Engineer: The target is a VOC family protein from Kribbella: MKLLFELRPVEHLEASVDYYRGLGLEPIAWPSDDTALLGERGHRPTIALVRDPAEGALGGGGVYDVGDVDTFFEEHRDLDWLLSPADSPLGRYAVFADRTGTAVRLLDPAPGDGAEPSGTTERRLARL

The starting minibinder is: QSELEVSMAIAIQSHRIFKKNPKLRERFRDLYVEWLEEYIEEVEENGGSEDEQALARFAEEFLAFLKS

This is the structural model for those sequences.
């Protein structure tokens, strides 16, 4: 389980982007109108700002790569799943609650499946 | 697999959103143009792997869009 970035739910996305730009981060990607990935130029993102009330209800936290999210879900069906695997602007996404009730976010950061043929160079590079 | 390569691979995913959202495109055009041009130049100077060259081609498409 590898940490990808921290997710921070926000009410006002552009204002939050401006705030973090003042601290030296840049919006290095826009996966959707409601999601900005922040990082330093030439580096992996460290923060995802997400305008989504459902994410706000869960609170902020880490997003983890476990490989194939659907496979992980099937192997661990006994976990307290808050969201079964589904497509998101960031890739294949699922959420479970740990022993303390903390939301643990899982992401397979593949390119969007509806727009791309399987096995594209862009998809492979995004997983690196 | 370098940080730079991964960062650019993530950045070019913004291309489809900038096509649909002119406000984001206009606000961040100059920032992305600068990044894309730097990456393309770096790959040209250093010869890049097959993956880096493929990524540079996507970067060129995004750059052409931003300048249109």
């Amino acid at each position: 389980m590898k940490l990808l970035f921290e997710l921070r739910p926000v009410e006002h996305l552009e204002a939050s982007v401006d705030y973090y730009r003042g601290l030296g981060l840049e919006p290095i990607a826009w996966p959707s109108d409601d999601t900005a990935l922040l990082g330093e130029r030439g580096h992996r993102p460290t923060i995802a700002l997400v305008r989504d009330p459902a994410e706000g209800a869960l609170g902020g936290g880490g997003v983890y790569d476990v490989g194939d999210v659907d496979t992980f879900f099937e192997e661990h069906r006994d976990l307290d799943w808050l969201l079964s695997p589904a497509d998101s602007p960031l890739g294949r996404y699922a959420v479970f609650a740990d022993r303390t009730g903390t939301a643990v976010r899982l992401l397979d950061p593949a390119p969007g499946d509806g727009a791309e043929p399987s096995g594209t160079t862009e998809r492979r590079l995004a997983r690196l | 697999q370098s940080e730079l390569e991964v960062s650019m691979a993530i950045a070019i995913q913004s291309h489809r959103i900038f096509k649909k959202n002119p406000k984001l495109r206009e606000r961040f055009r100059d920032l992305y143009v600068e990044w894309l041009e730097e990456y393309i130049e770096e790959v040209e100077e250093n010869g890049g792997s097959e993956d880096e060259q493929a990524l540079a081609r996507f970067a060129e498409e995004f750059l052409a869009f931003l300048k249109s």

Analyst: Every structure and every verdict on binding here comes from computation rather than measurement.

Engineer: Does R27K give this binder better affinity than the starting design, our first reference?

Analyst: No, predicted affinity is about equal. Binder R27, on helix 2, forms salt bridges with target E14 and D18 but lies near the target's positive R21. Lysine keeps only the D18 bridge, so losing an attraction and a repulsion may balance out. R27 stays.

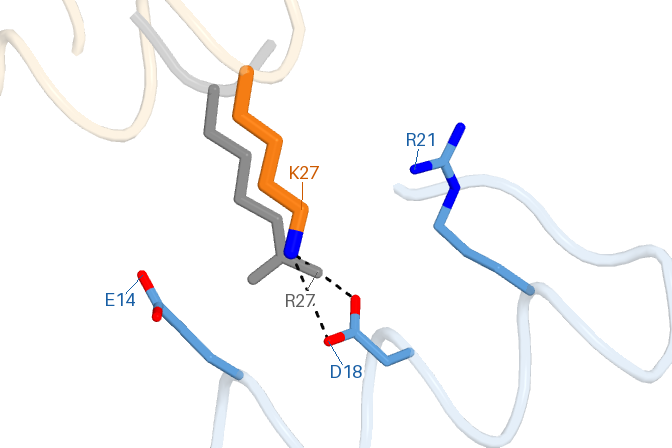
R27K beside target E14, D18 and R21, with the old side chain gray, the new one orange and target residues blue. Throughout, dashed lines are the polar contacts of just the one model drawn; the text goes by what most predictions agree on, which may be fewer bonds.

Engineer: How does L24Y with W35Q compare with the reference?

Analyst: It falls far short in the predictions and is dropped. On helix 2, binder L24 rests against target W30, and binder W35 against target E26, I28 and R41. The variant has no reliable placement, so neither edit can be singled out.

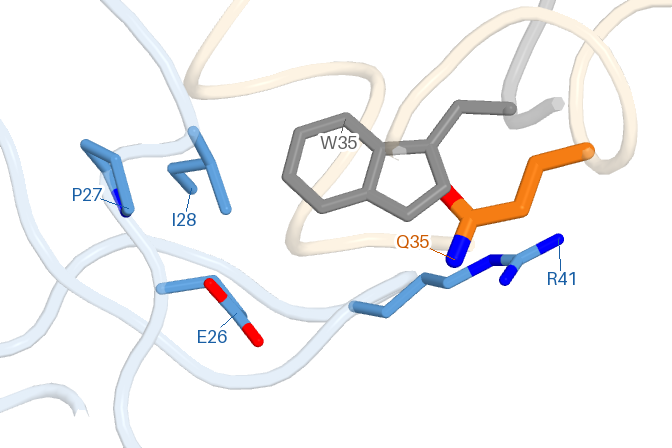
W35Q laid onto the earlier pose, near target E26, I28 and R41.

Engineer: Does binding get worse or better with Q13F and S14W?

Analyst: Much worse, as modelled, so neither is kept. On helix 1, binder Q13 only grazes the target, while S14 hydrogen-bonds to the backbone of target W30. Tryptophan cannot copy that small hydroxyl's geometry and may crowd the site, though no dependable pose emerges to show it.

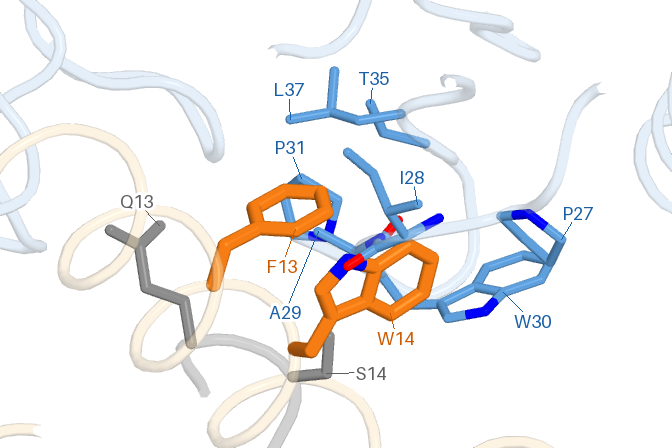
Q13F and S14W laid onto the earlier pose, near target A29, W30 and P31.

Engineer: Would ordering K23E give me a better binder than I have now?

Analyst: No, an equivalent one is expected. Binder K23, on helix 2, has no consistent target partner. Glutamate puts a negative charge near target E14, apparently at little cost. The reference stands.

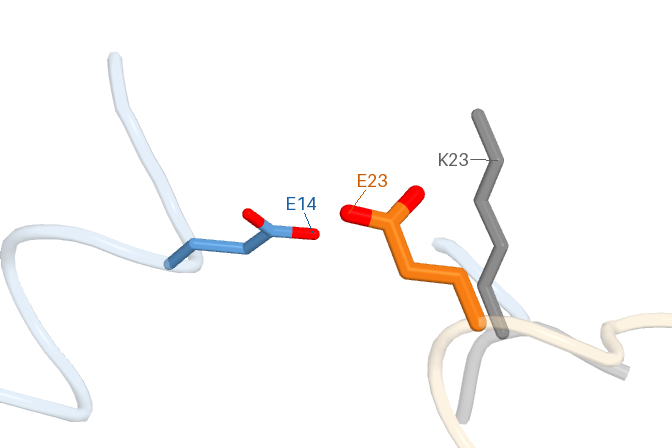
K23E beside target E14.

Engineer: Is I17R with L55M a gain or a loss for binding?

Analyst: A large predicted loss, so both are set aside. Binder I17, on helix 1, nestles against target W30, P31 and S32, and binder L55, on helix 3, meets target L125. Arginine may be too long to fit beside that loop, but the variant finds no convincing pose and methionine could share the blame.

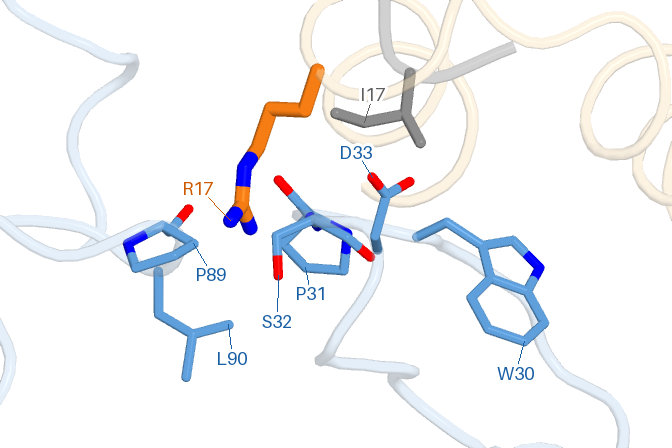
I17R laid onto the earlier pose, near target W30, P31 and S32.

Engineer: Does E3D with D51E bind less well than the reference?

Analyst: No, just as well by prediction. The shorter binder D3, on helix 1, keeps the salt bridge to target R44 but loses the hydrogen bond to its backbone. On helix 3, binder E51 gives up a bridge to target R124 and contact with L125, touching L128 instead. Binder I10 also picks up target A29. The exchanges seem to cancel, and neither edit is kept.

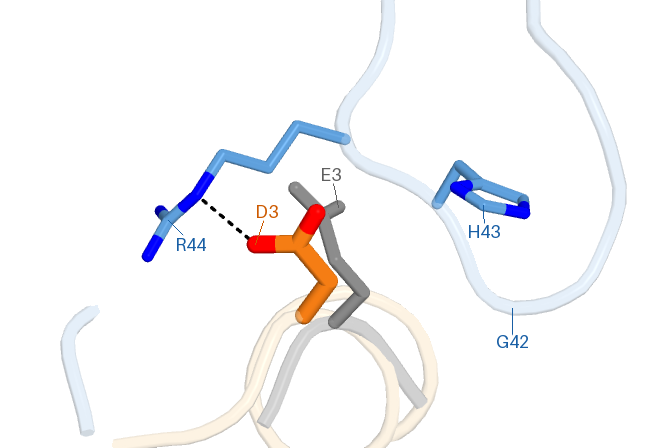
E3D beside target G42, H43 and R44.

Engineer: Does S14F alone improve affinity?

Analyst: No, computed affinity is far poorer. Phenylalanine removes the hydroxyl that bonds to the backbone of target W30, and the binder no longer docks with any certainty. Both variants with an aromatic ring here fare badly, which suggests that this position needs something small and polar. S14 stays.

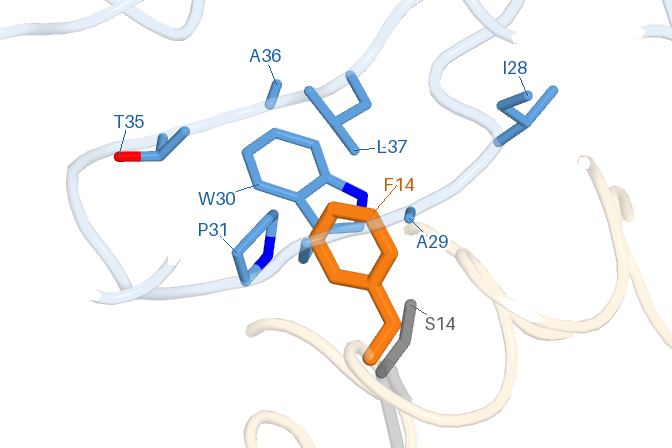
S14F laid onto the earlier pose, near target A29, W30 and L37.

Engineer: How does F58E compare with the reference?

Analyst: It outperforms the reference in the predictions and replaces it. Binder F58, on helix 3, lies against target T121 and E122, whereas glutamate forms a salt bridge with target R124. A charge may suit that polar stretch better than a ring. Elsewhere, binder K23 pairs with target E14 and binder Q1 reaches target R127, while some packing on target L125 and a backbone bond to target G42 disappear.

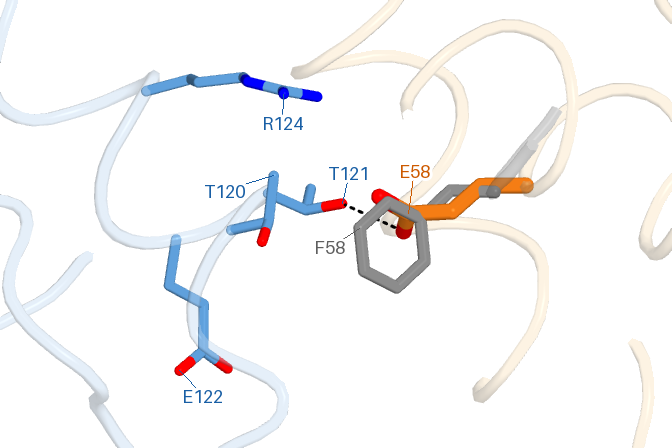
F58E beside target T121, E122 and R124.

Engineer: Does binding get worse or better with E5F and I17T?

Analyst: Much better, as modelled, and both helix 1 edits join the reference. Binder E5 has no regular partner, but phenylalanine finds hydrophobic contact with target L128. Binder T17 still sits against target W30 and S32 and adds hydrogen bonds to the backbone of W30, P31 and S32. Threonine is branched like isoleucine, and its hydroxyl plausibly satisfies exposed loop backbone. The credit cannot be divided between the edits.

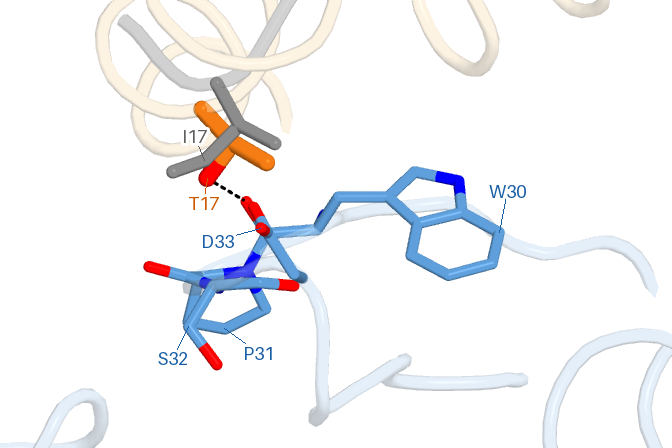
I17T beside target W30, P31 and S32.

Engineer: Would ordering A11N with E38W give me a better binder?

Analyst: No, a far worse one is expected. Binder A11, on helix 1, brushes target I28 and A29, and binder E38, on helix 2, bridges to target R41. Neither replacement holds a contact. The pose shifts, separating binder E34 from target R41 and binder F5 from target L128. Lost charge pairing may matter, but asparagine could contribute too. Both are dropped.

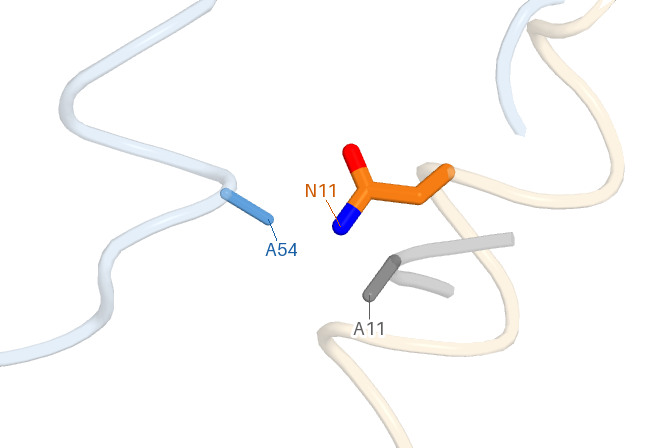
A11N with the old binder laid onto the new pose, near target A54.

Engineer: Is V6L with F28L a gain or a loss?

Analyst: A large computed loss, so the reference stands. Binder V6, on helix 1, touches target R44 and L128, and binder F28, on helix 2, lies against target P27 and W30. Both edits preserve hydrophobicity, so shape may matter at one or both sites, but there is no trustworthy pose to say which.

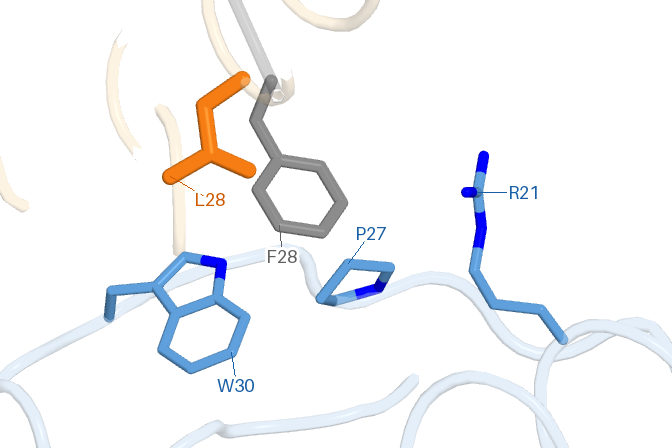
F28L laid onto the earlier pose, near target R21, P27 and W30.

Engineer: Does S7A with E34L bind less well than the reference?

Analyst: No, about as well by prediction. On helix 1, binder A7 stays against target G42 and H43 without serine's hydrogen bonds to their backbone. On helix 2, binder L34 only skims target R41, losing the salt bridge, and binder F5 leaves target L128. The contacts don't explain why these losses cost so little. Neither edit is kept.

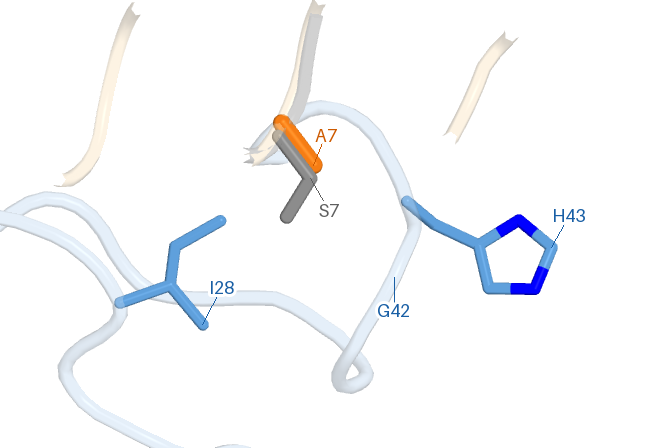
S7A beside target I28, G42 and H43.

Engineer: Do I10Y and W35E give better affinity than the reference has?

Analyst: Yes, predicted affinity is better, and this becomes the reference. On helix 1, binder I10 touches target P45, while the larger tyrosine also reaches the target's strand residues F5 and L37. Binder E35 gives up tryptophan's contact with target E26 and I28 but forms a salt bridge with R41. Binder L31 also settles against target P27 and R41, and binder F28 against target R21. Fuller packing, charge pairing or both could be responsible.

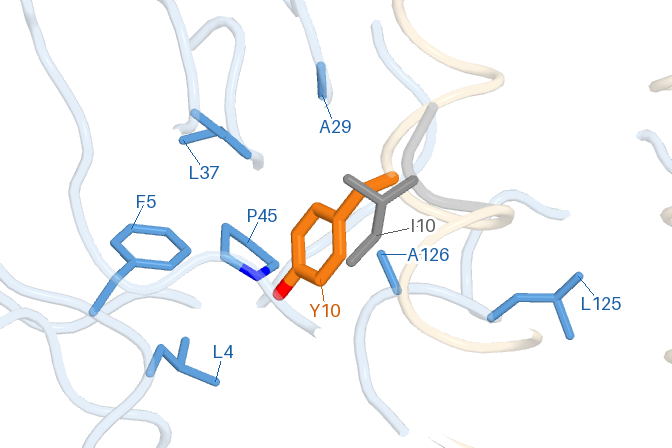
I10Y beside target F5, L37 and P45.

Engineer: How does E58S with E61Q compare?

Analyst: It falls far short of the reference in the predictions and is dropped. On helix 3, binder E58 now rests against target T120, while binder E61 has no lasting contact. The variant cannot be placed reliably, and those sparse contacts don't account for so large a fall.

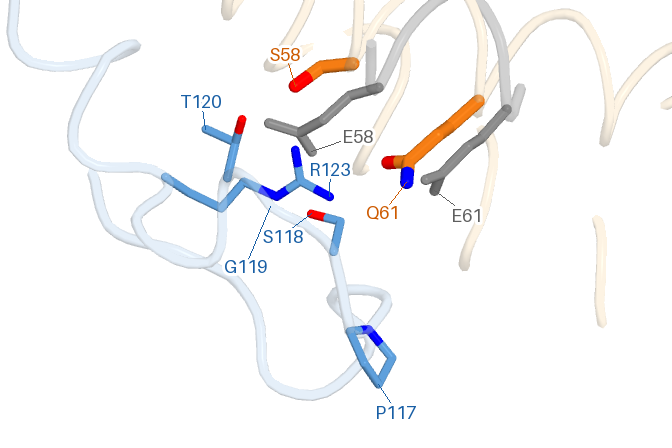
E58S and E61Q laid onto the earlier pose, near target S118, T120 and R123.

Engineer: Does binding get worse or better with R16G?

Analyst: Much worse, as modelled. Binder R16, on helix 1, hydrogen-bonds to the backbone of target P31 and P89 and leans on G114. Glycine leaves no side chain to reach those loops and may also loosen the helix, either of which could explain the lack of a settled pose. R16 stays.

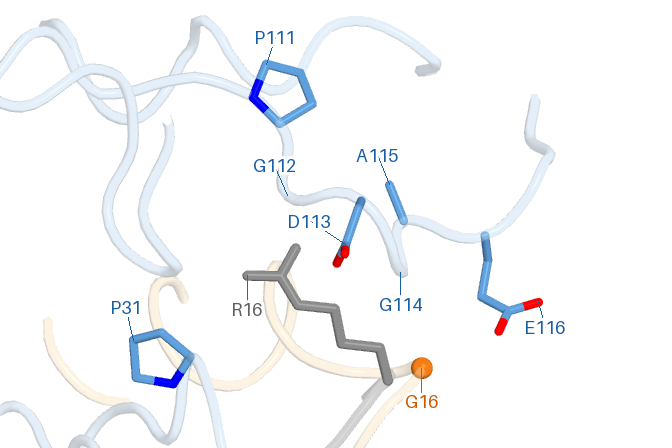
R16G laid onto the earlier pose, near target P31 and G114.

Engineer: Would ordering E61K give me a better binder?

Analyst: No, an equivalent one is expected, so E61 stays. Neither side chain engages the target steadily, though binder F28 loses touch with target R21. Tolerance of a charge reversal here hints that E58S is the costlier half of the E58S and E61Q pair, without proving it.

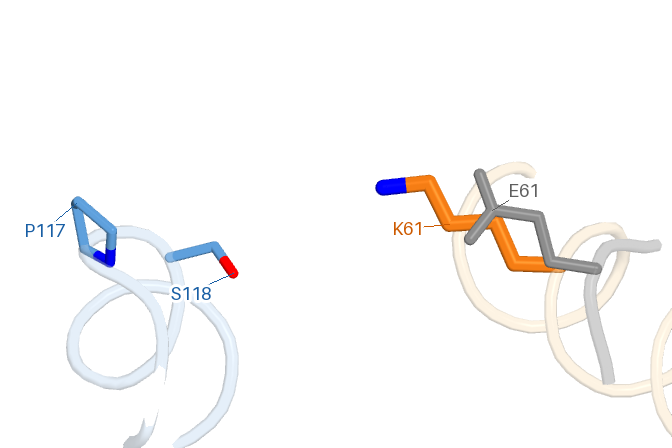
E61K beside target P117 and S118.

Engineer: Is L31Y with A54N a gain or a loss?

Analyst: Seemingly a wash, by prediction. On helix 2, binder Y31 trades leucine's contacts with target P27 and R41 for E26, while binder position 54, on helix 3, has no stable partner either way. Binder L24 gains target E14, and binder R27 no longer sits close to target R21. It looks like an even exchange, and neither edit is kept.

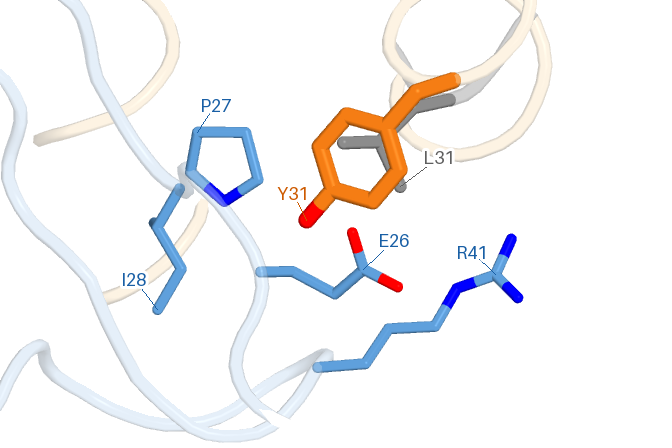
L31Y beside target E26, P27 and R41.

Engineer: Which design is best overall?

Analyst: The one carrying E5F, I10Y, I17T, W35E and F58E, which has a confidently modelled interface and is predicted to bind far better than the start: QSELFVSMAYAIQSHRTFKKNPKLRERFRDLYVEELEEYIEEVEENGGSEDEQALAREAEEFLAFLKS

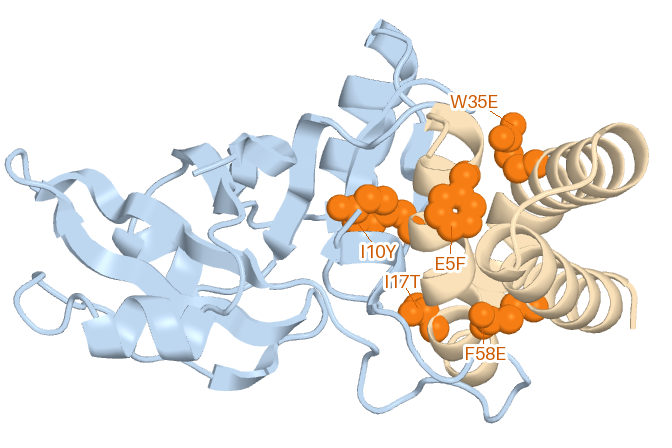
The whole final complex, with the target pale blue, the binder pale orange and side chains that differ from the start as orange spheres.

Engineer: What does this target want from a binder?

Analyst: The predictions favor hydrogen bonds to the target's backbone from P27 to S32. The binder supplies them with small hydroxyl side chains at S14 and T17, a long donor at R16 and the tyrosine at Y32, while its hydrophobic F18, L24 and F28 gather around target W30.

They also favor an aromatic at binder position 10, reaching target F5, L37 and P45, and another at binder position 5, against target L128, though these, like T17, are only tested alongside another edit. Acidic binder residues face the target's arginines, E3 at R44 and E34 and E35 at R41, and glutamate is preferred over phenylalanine at binder position 58.

The predictions argue against a bulky ring at binder position 14 and glycine at 16. With less certainty, since the edits come in pairs, they disfavor arginine at 17, a smaller side chain at 28 and the loss of glutamate at 38 or 58. Binder positions 7, 23, 27, 31, 34 and 61 tolerate the replacements tried, so not every modelled hydrogen bond or salt bridge appears essential.